The target is 8-oxo-dGTP diphosphatase: MKIIDVAVGVIKRDNQIFISKRADELHQGGLWEFPGGKVEQQETVEQATARELLEEIGIKVLEQSEFMLIEHDYGDKQVRLHIQLIDKFLNEPSGKEGQRTQWVAIENLHLLAFPAANKAIIEKLESVF

The starting antibody Fv, with heavy chain (HC) and light chain (LC) each numbered sequentially: VH: QVQLQESGPGLVKPSETLSLTCTVSGFSVSYNSVHWVRQAPGKGLEWLGVIYLEGVTDYNTPFTSRLTISVDTSKNQFSLKLSSVTAADTAVYYCARRTSGWGFHWGQGTLVTVSS VL: EIVLTQSPDFQSVTPKEKVTITCRASQSVKLQLHWYQQKPDQSPKLLIKHASELESGIPSRFSGSGSGTDFTLTINSLEAEDAATYYCQQVYGTERTFGQGTKLEIK

Here is the predicted structure of the unmutated complex.
Amino acid sequence: MKIIDVAVGVIKRDNQIFISKRADELHQGGLWEFPGGKVEQQETVEQATARELLEEIGIKVLEQSEFMLIEHDYGDKQVRLHIQLIDKFLNEPSGKEGQRTQWVAIENLHLLAFPAANKAIIEKLESVF
Amino acid sequence: QVQLQESGPGLVKPSETLSLTCTVSGFSVSYNSVHWVRQAPGKGLEWLGVIYLEGVTDYNTPFTSRLTISVDTSKNQFSLKLSSVTAADTAVYYCARRTSGWGFHWGQGTLVTVSS
Amino acid sequence: EIVLTQSPDFQSVTPKEKVTITCRASQSVKLQLHWYQQKPDQSPKLLIKHASELESGIPSRFSGSGSGTDFTLTINSLEAEDAATYYCQQVYGTERTFGQGTKLEIK
């Protein structure tokens, strides 16, 4: 069984969450998502989160917290989503890789289209914030 | 495992600067903040401020003119300096870091008495 | 600044009783409120996070409720070891302020 760890950044400022949509998905009516990527060999989740957020949206993470762990078992592999809350950072986030981005109030996240796997993240955000 | 240890002089004279050190282990200073909280004898908890990566700080408003929090990452040491102290600054001083459970992991605390 | 006001300041309690402590915020902190227990000569210990989530290792007799500006910590069937001072803390703003504390003593 292969285990794949993915770091997912939930970037929060005041009551708003920063979200993105890949450029190709705009063409195909894609879904919103949280920035992130695979945890590489010899990386911690915290290191991967900081690296991916700097690369994708240009922020320097100053603090992060474990928000959720979401596991998916696909038989031949297990995917573990490490959801990290980022509530202190430097720089203004932007789509460094050409993705469309926006800030969305937490209470409005449910109005946007996200992959089904991300709905648990949105529900927890609405329940704790 | 996470450990925080406060140290410094137990007695400081009025009008002088209170100076404390927090030595930490078991976590990366690059991804975690250290907070300072104090508690006057028989009184409640008072949050003083926090330091993040790159020396970025946030201070509780009443302390912004007197408080300096700093870090020496090569030694995993955090420092607190509070200037122009009075008897009202007598307290147990804690350093703390935010844990995966969203609460603080606290040091043991160190008592500082401000007295002539 | 967000001010947290706890009630009561002090309560003398009997074992096995239900105890309720309140915390009122000067403005909404939504669900970003924590509860701590502090016994004499000890560092504070987290009990409840985000208004109602019990911290791992905390007995189930502790519970929290509320949102916005009004919050409650409840101890169902008090035990002697629960004599302590209890603090609420808001983490909604940059300043991580605490309530003034509620001291529980055993009769």

The structures here are computed and every binding outcome is inferred from them; nothing is measured.

## Variant 1

Problem: How does HC S33R+Y52D, in CDR-H1 and CDR-H2, compare with the starting design, our first reference?

Solution: Predicted binding is weaker, so the reference stays. HC S33 normally hydrogen-bonds to target E63, while HC Y52 lies against target L62, E63 and K88. The variant cannot be placed reliably, so its contacts are unknown, and neither substitution can be blamed alone.

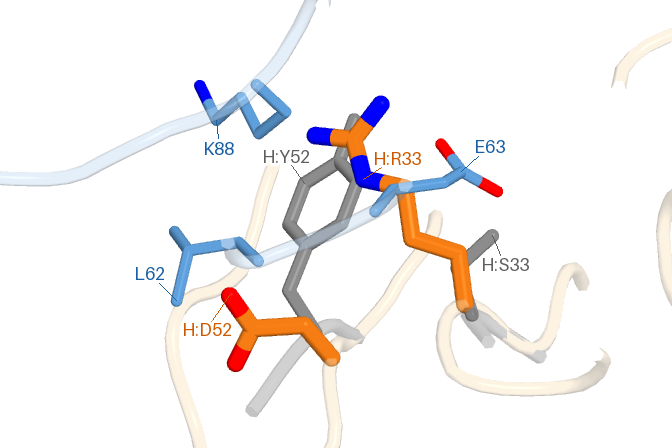
HC S33R+Y52D is overlaid on the reference pose, with old side chains gray, new ones orange, and target L62, E63 and K88 blue. In every panel, a dashed line is a polar contact in that particular model; some don't hold up in repeat predictions, and the text doesn't count them.

## Variant 2

Problem: What does HC W102Q do in CDR-H3?

Solution: It comes out far ahead in the prediction and becomes the reference. Tryptophan covers target S65, F67, L85 and F129, whereas glutamine keeps only L85. Elsewhere, however, HC S33 settles against target E63, HC H35 hydrogen-bonds to that glutamate, and HC L53 forms a backbone hydrogen bond with target L62. The bulky ring may have been keeping the neighboring loops from seating.

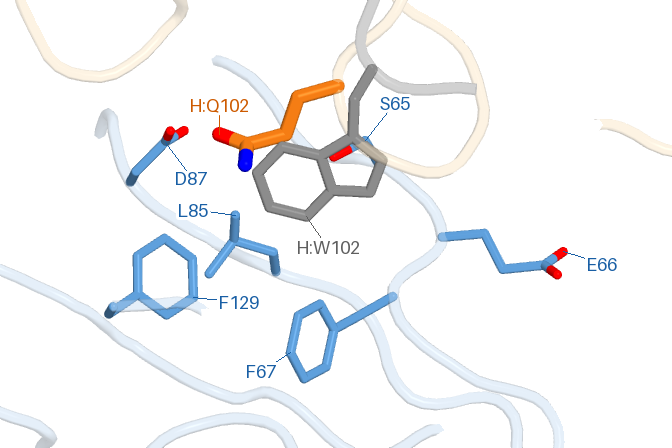
HC W102Q is shown with target S65, E66, F67, L85, D87 and F129.

## Variant 3

Problem: What happens when CDR-H2 takes HC Y52D+E54M+D58Q?

Solution: This is expected to be a much weaker binder and is dropped. It removes the HC Y52 ring and two salt bridges, HC E54 to target K60 and HC D58 to target K88. No dependable pose emerges, perhaps because so much of the loop's grip goes at once.

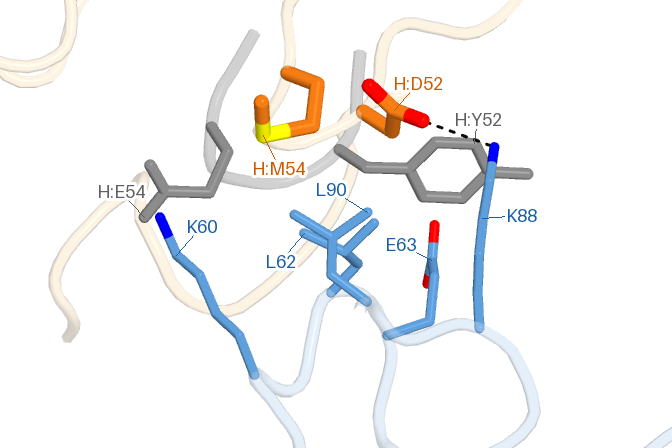
HC Y52D+E54M appears beside target K60, L62, E63, K88 and L90.

## Variant 4

Problem: How does HC H35T in CDR-H1 fare alongside LC L31Y+R96Y in CDR-L1 and CDR-L3?

Solution: The variant falls behind in the prediction and is set aside. HC T35 loses histidine's hydrogen bond to target E63, and LC Y96 loses arginine's faint contact there. LC Y31 meets target S127 and V128 as leucine does. HC Q102 gains a hydrogen bond to target D87, but HC Y31, S33 and E54 each lose some packing. A looser hold on target E63 is a plausible cause.

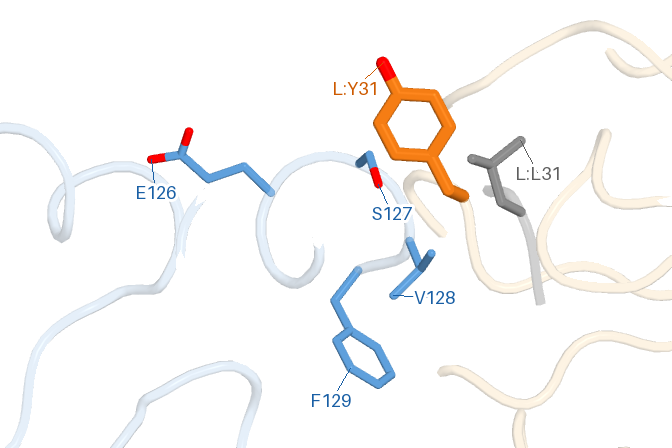
LC L31Y is drawn with target E126, S127, V128 and F129.

## Variant 5

Problem: What follows from HC Y31N+E54Y+T99G, one substitution per heavy-chain CDR, together with LC L31K?

Solution: Predicted binding is stronger, and all four enter the reference. LC K31 keeps leucine's contact with target V128 and adds a hydrogen bond to the target S127 backbone. HC Y54 rests on target K60 and L62, giving up the K60 salt bridge and L90 contact. HC N31 retains target Q47 but not A50, and HC 99 still only grazes target S65.

LC K30 also lets go of target F129, and LC H50 of target F67. With so many losses, the contacts do not readily explain the gain.

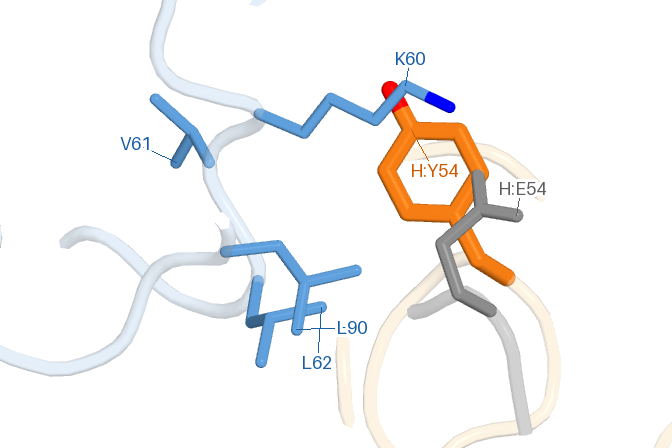
HC E54Y is shown near target K60, V61, L62 and L90.

## Variant 6

Problem: Where does HC N32H in CDR-H1, with LC T94D in CDR-L3, leave the design?

Solution: It is expected to be a stronger binder and becomes the reference. Both positions previously make little or no contact. Now HC H32 leans on target E46, and LC D94 forms a salt bridge with target K88, pairing opposite charges. HC R98 also gains a hydrogen bond to target S65. Either substitution, or both, could supply the benefit.

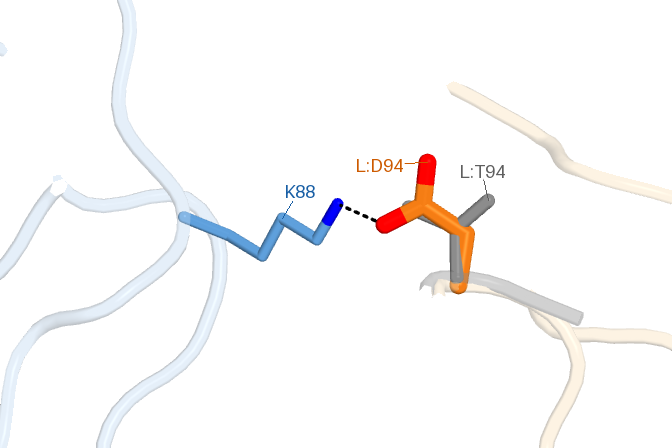
LC T94D is pictured with target K88.

## Variant 7

Problem: What would you expect from HC S33G with LC K30H in CDR-L1?

Solution: Predicted binding is essentially unchanged, and the reference stands. Glycine gives up serine's hydrogen bond and packing with target E63, and HC R98 loses its bond to target S65. Where LC K30 only skims target N15 and F129, histidine rests on F129 and hydrogen-bonds to its backbone. The gains and losses may cancel.

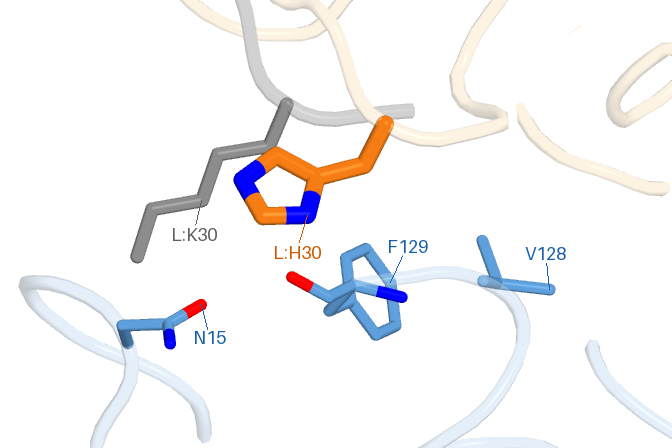
LC K30H appears with target N15, V128 and F129.

## Variant 8

Problem: How does the design respond to HC S33H+G99Y?

Solution: It comes out far behind in the prediction, so neither is kept. HC H33 preserves serine's contacts with target E63, while HC Y99 loses glycine's light touch on target S65 and E66. Three hydrogen bonds disappear elsewhere: HC L53 to target L62, HC R98 to target S65, and LC K31 to target S127. The added bulk probably shifts how the loops sit.

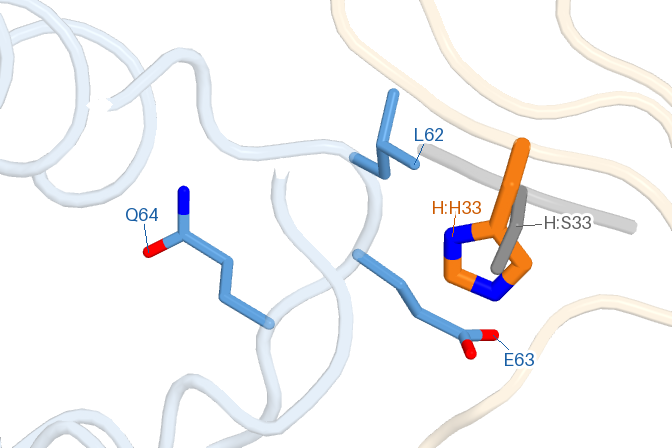
HC S33H is drawn beside target L62, E63 and Q64.

## Variant 9

Problem: What is the effect of HC L53K+S100E, in CDR-H2 and CDR-H3?

Solution: Predicted binding is much weaker, and the reference holds. HC K53 loses leucine's packing and backbone hydrogen bond with target L62, merely brushing that region. HC E100 puts a negative charge near target E66, which serine scarcely contacts, and HC Q102 loses its bond to target D87. Both repulsion and lost backbone pairing may contribute.

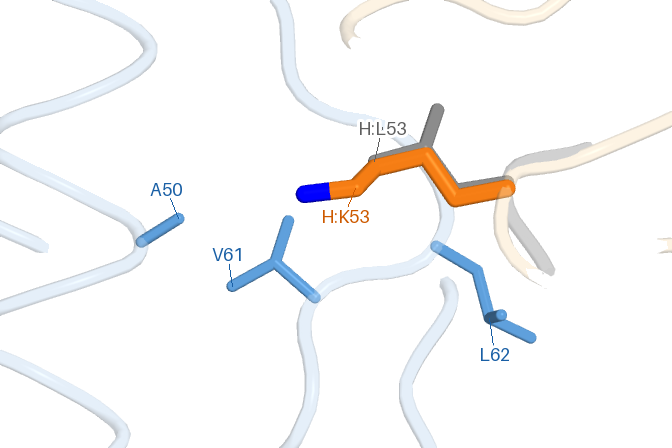
HC L53K is shown with target A50, V61 and L62.

## Variant 10

Problem: How does HC D58E combine with LC Q32V+R96Y, in CDR-L1 and CDR-L3?

Solution: The combination comes out ahead in the prediction and is the new reference. HC D58 by now has no stable target contact, but the longer glutamate reaches target K88 for a salt bridge. LC V32 lies against target F129 as glutamine does, while LC Y96 gives up the salt bridge that arginine makes to target E63 at this stage.

LC K31 moves its hydrogen bond from target S127 to the V128 backbone, LC H50 regains target F67, and HC R98 loses its bond to target S65. LC R96Y also appears in variant 4, with the opposite outcome, so its own effect is unresolved.

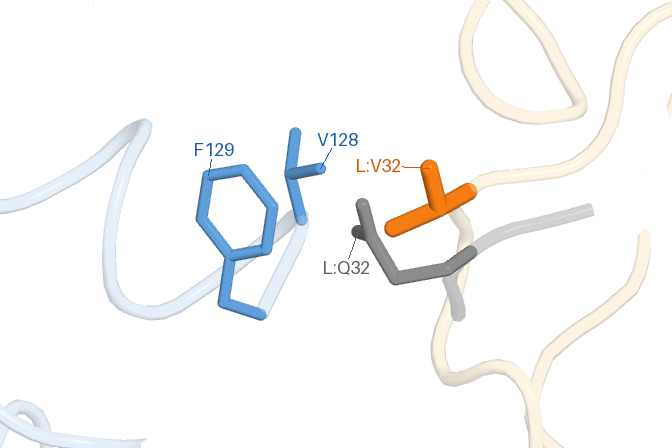
LC Q32V is pictured beside target V128 and F129.

## Variant 11

Problem: What does HC S33D do on its own?

Solution: A much weaker binder is expected, so serine stays. Its hydroxyl hydrogen-bonds to target E63, whereas aspartate would set one carboxylate against another. Repulsion is the likely reason, although the variant yields no trustworthy pose to inspect.

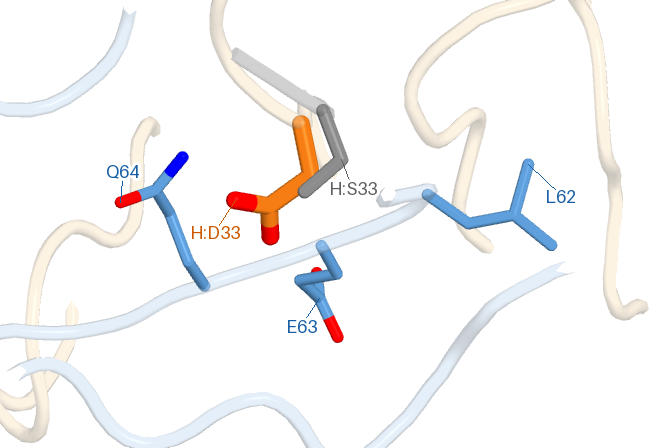
HC S33D is overlaid on the reference pose with target L62, E63 and Q64.

## Variant 12

Problem: And what of HC S33N+S100G?

Solution: Predicted binding is weaker, and the pair is dropped. HC N33 still hydrogen-bonds to target E63 but lacks serine's packing, and HC 100 remains marginal to target E66. HC V56 picks up target L90, yet HC L53 loses both packing and backbone pairing with target L62. That loss may matter more than the local changes.

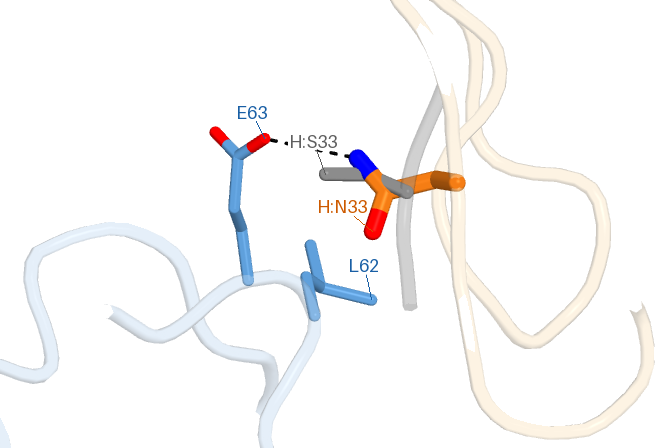
HC S33N appears with target L62 and E63.

## Variant 13

Problem: How does HC Y52L compare with the reference?

Solution: The two are about level in the prediction, and tyrosine is retained. Leucine contacts the same target residues, L62, E63 and K88. This suggests that nonpolar packing is what counts here, with no special need for the ring or hydroxyl.

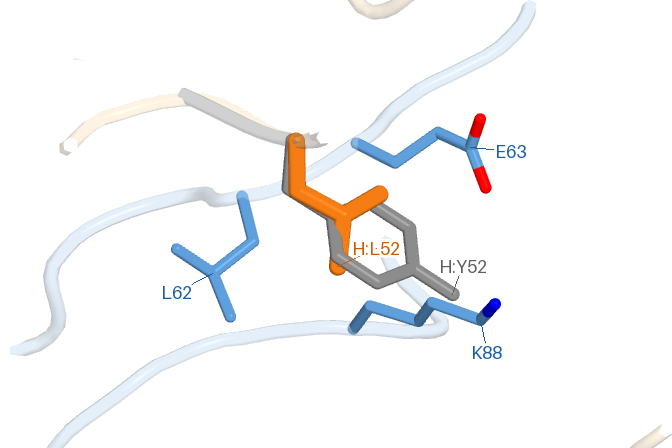
HC Y52L is drawn with target L62, E63 and K88.

## Variant 14

Problem: What results from HC N31Y+L53P with LC V32Q?

Solution: The variant comes out behind in the prediction and is not kept. HC Y31 extends from target Q47 to E46 and A50, and LC Q32 still meets target F129. HC P53 touches target L62, but proline has no backbone NH, and the backbone hydrogen bond is gone.

Target E63 also loses HC S33 packing and the HC H35 bond. LC K30 loses its bond to target F129, while LC K31 gains one to target S127. The losses around target L62 and E63 plausibly outweigh the added contacts.

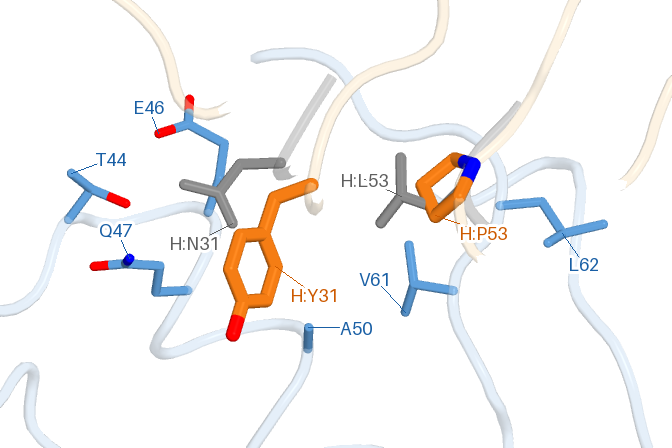
HC N31Y+L53P is shown with target T44, E46, Q47, A50, V61 and L62.

## What the target wants

The best design is variant 10, with predicted binding far stronger than at the start. It carries HC Y31N+N32H+E54Y+D58E+T99G+W102Q and LC L31K+Q32V+T94D+R96Y.

Its sequence: VH: QVQLQESGPGLVKPSETLSLTCTVSGFSVSNHSVHWVRQAPGKGLEWLGVIYLYGVTEYNTPFTSRLTISVDTSKNQFSLKLSSVTAADTAVYYCARRGSGQGFHWGQGTLVTVSS VL: EIVLTQSPDFQSVTPKEKVTITCRASQSVKKVLHWYQQKPDQSPKLLIKHASELESGIPSRFSGSGSGTDFTLTINSLEAEDAATYYCQQVYGDEYTFGQGTKLEIK

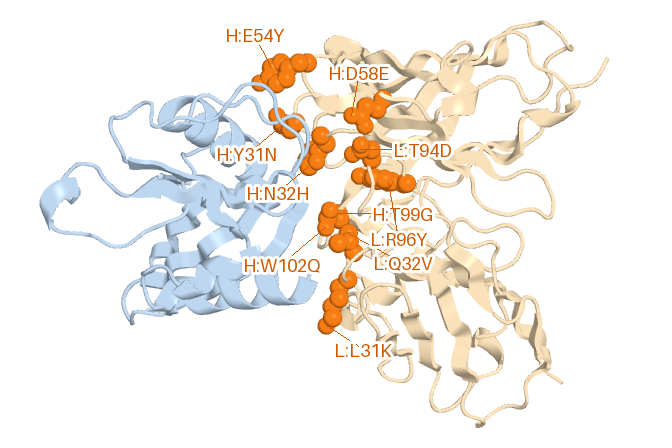
The final complex shows the target in pale blue and the binder in pale orange, with side chains that differ from the start as orange spheres.

The predictions favor an interface centered on target L62 and E63. Target E63 takes hydrogen bonds from the small HC S33 and from HC H35, plus a salt bridge from HC R98, which also pairs with target D87. Target L62 suits nonpolar packing from tyrosine or leucine at HC 52, from HC V56 and from HC L53, whose backbone also pairs with it. At HC 102, near target L85 and D87, glutamine is strongly favored over tryptophan.

Around this center, the favored design offers acidic HC E58 and LC D94 near target K88, HC H32 against target E46, and HC Y54 against target K60. LC 30 to 32 hold target V128 and F129 through packing and backbone hydrogen bonds. These outer substitutions arrive in groups, so their individual worth is less certain.

The predictions argue against an acid at HC 33 and, more tentatively, against acids at HC 52 or 100, combined bulk at HC 33 and 99, and changes that break the backbone pairing of HC L53 with target L62.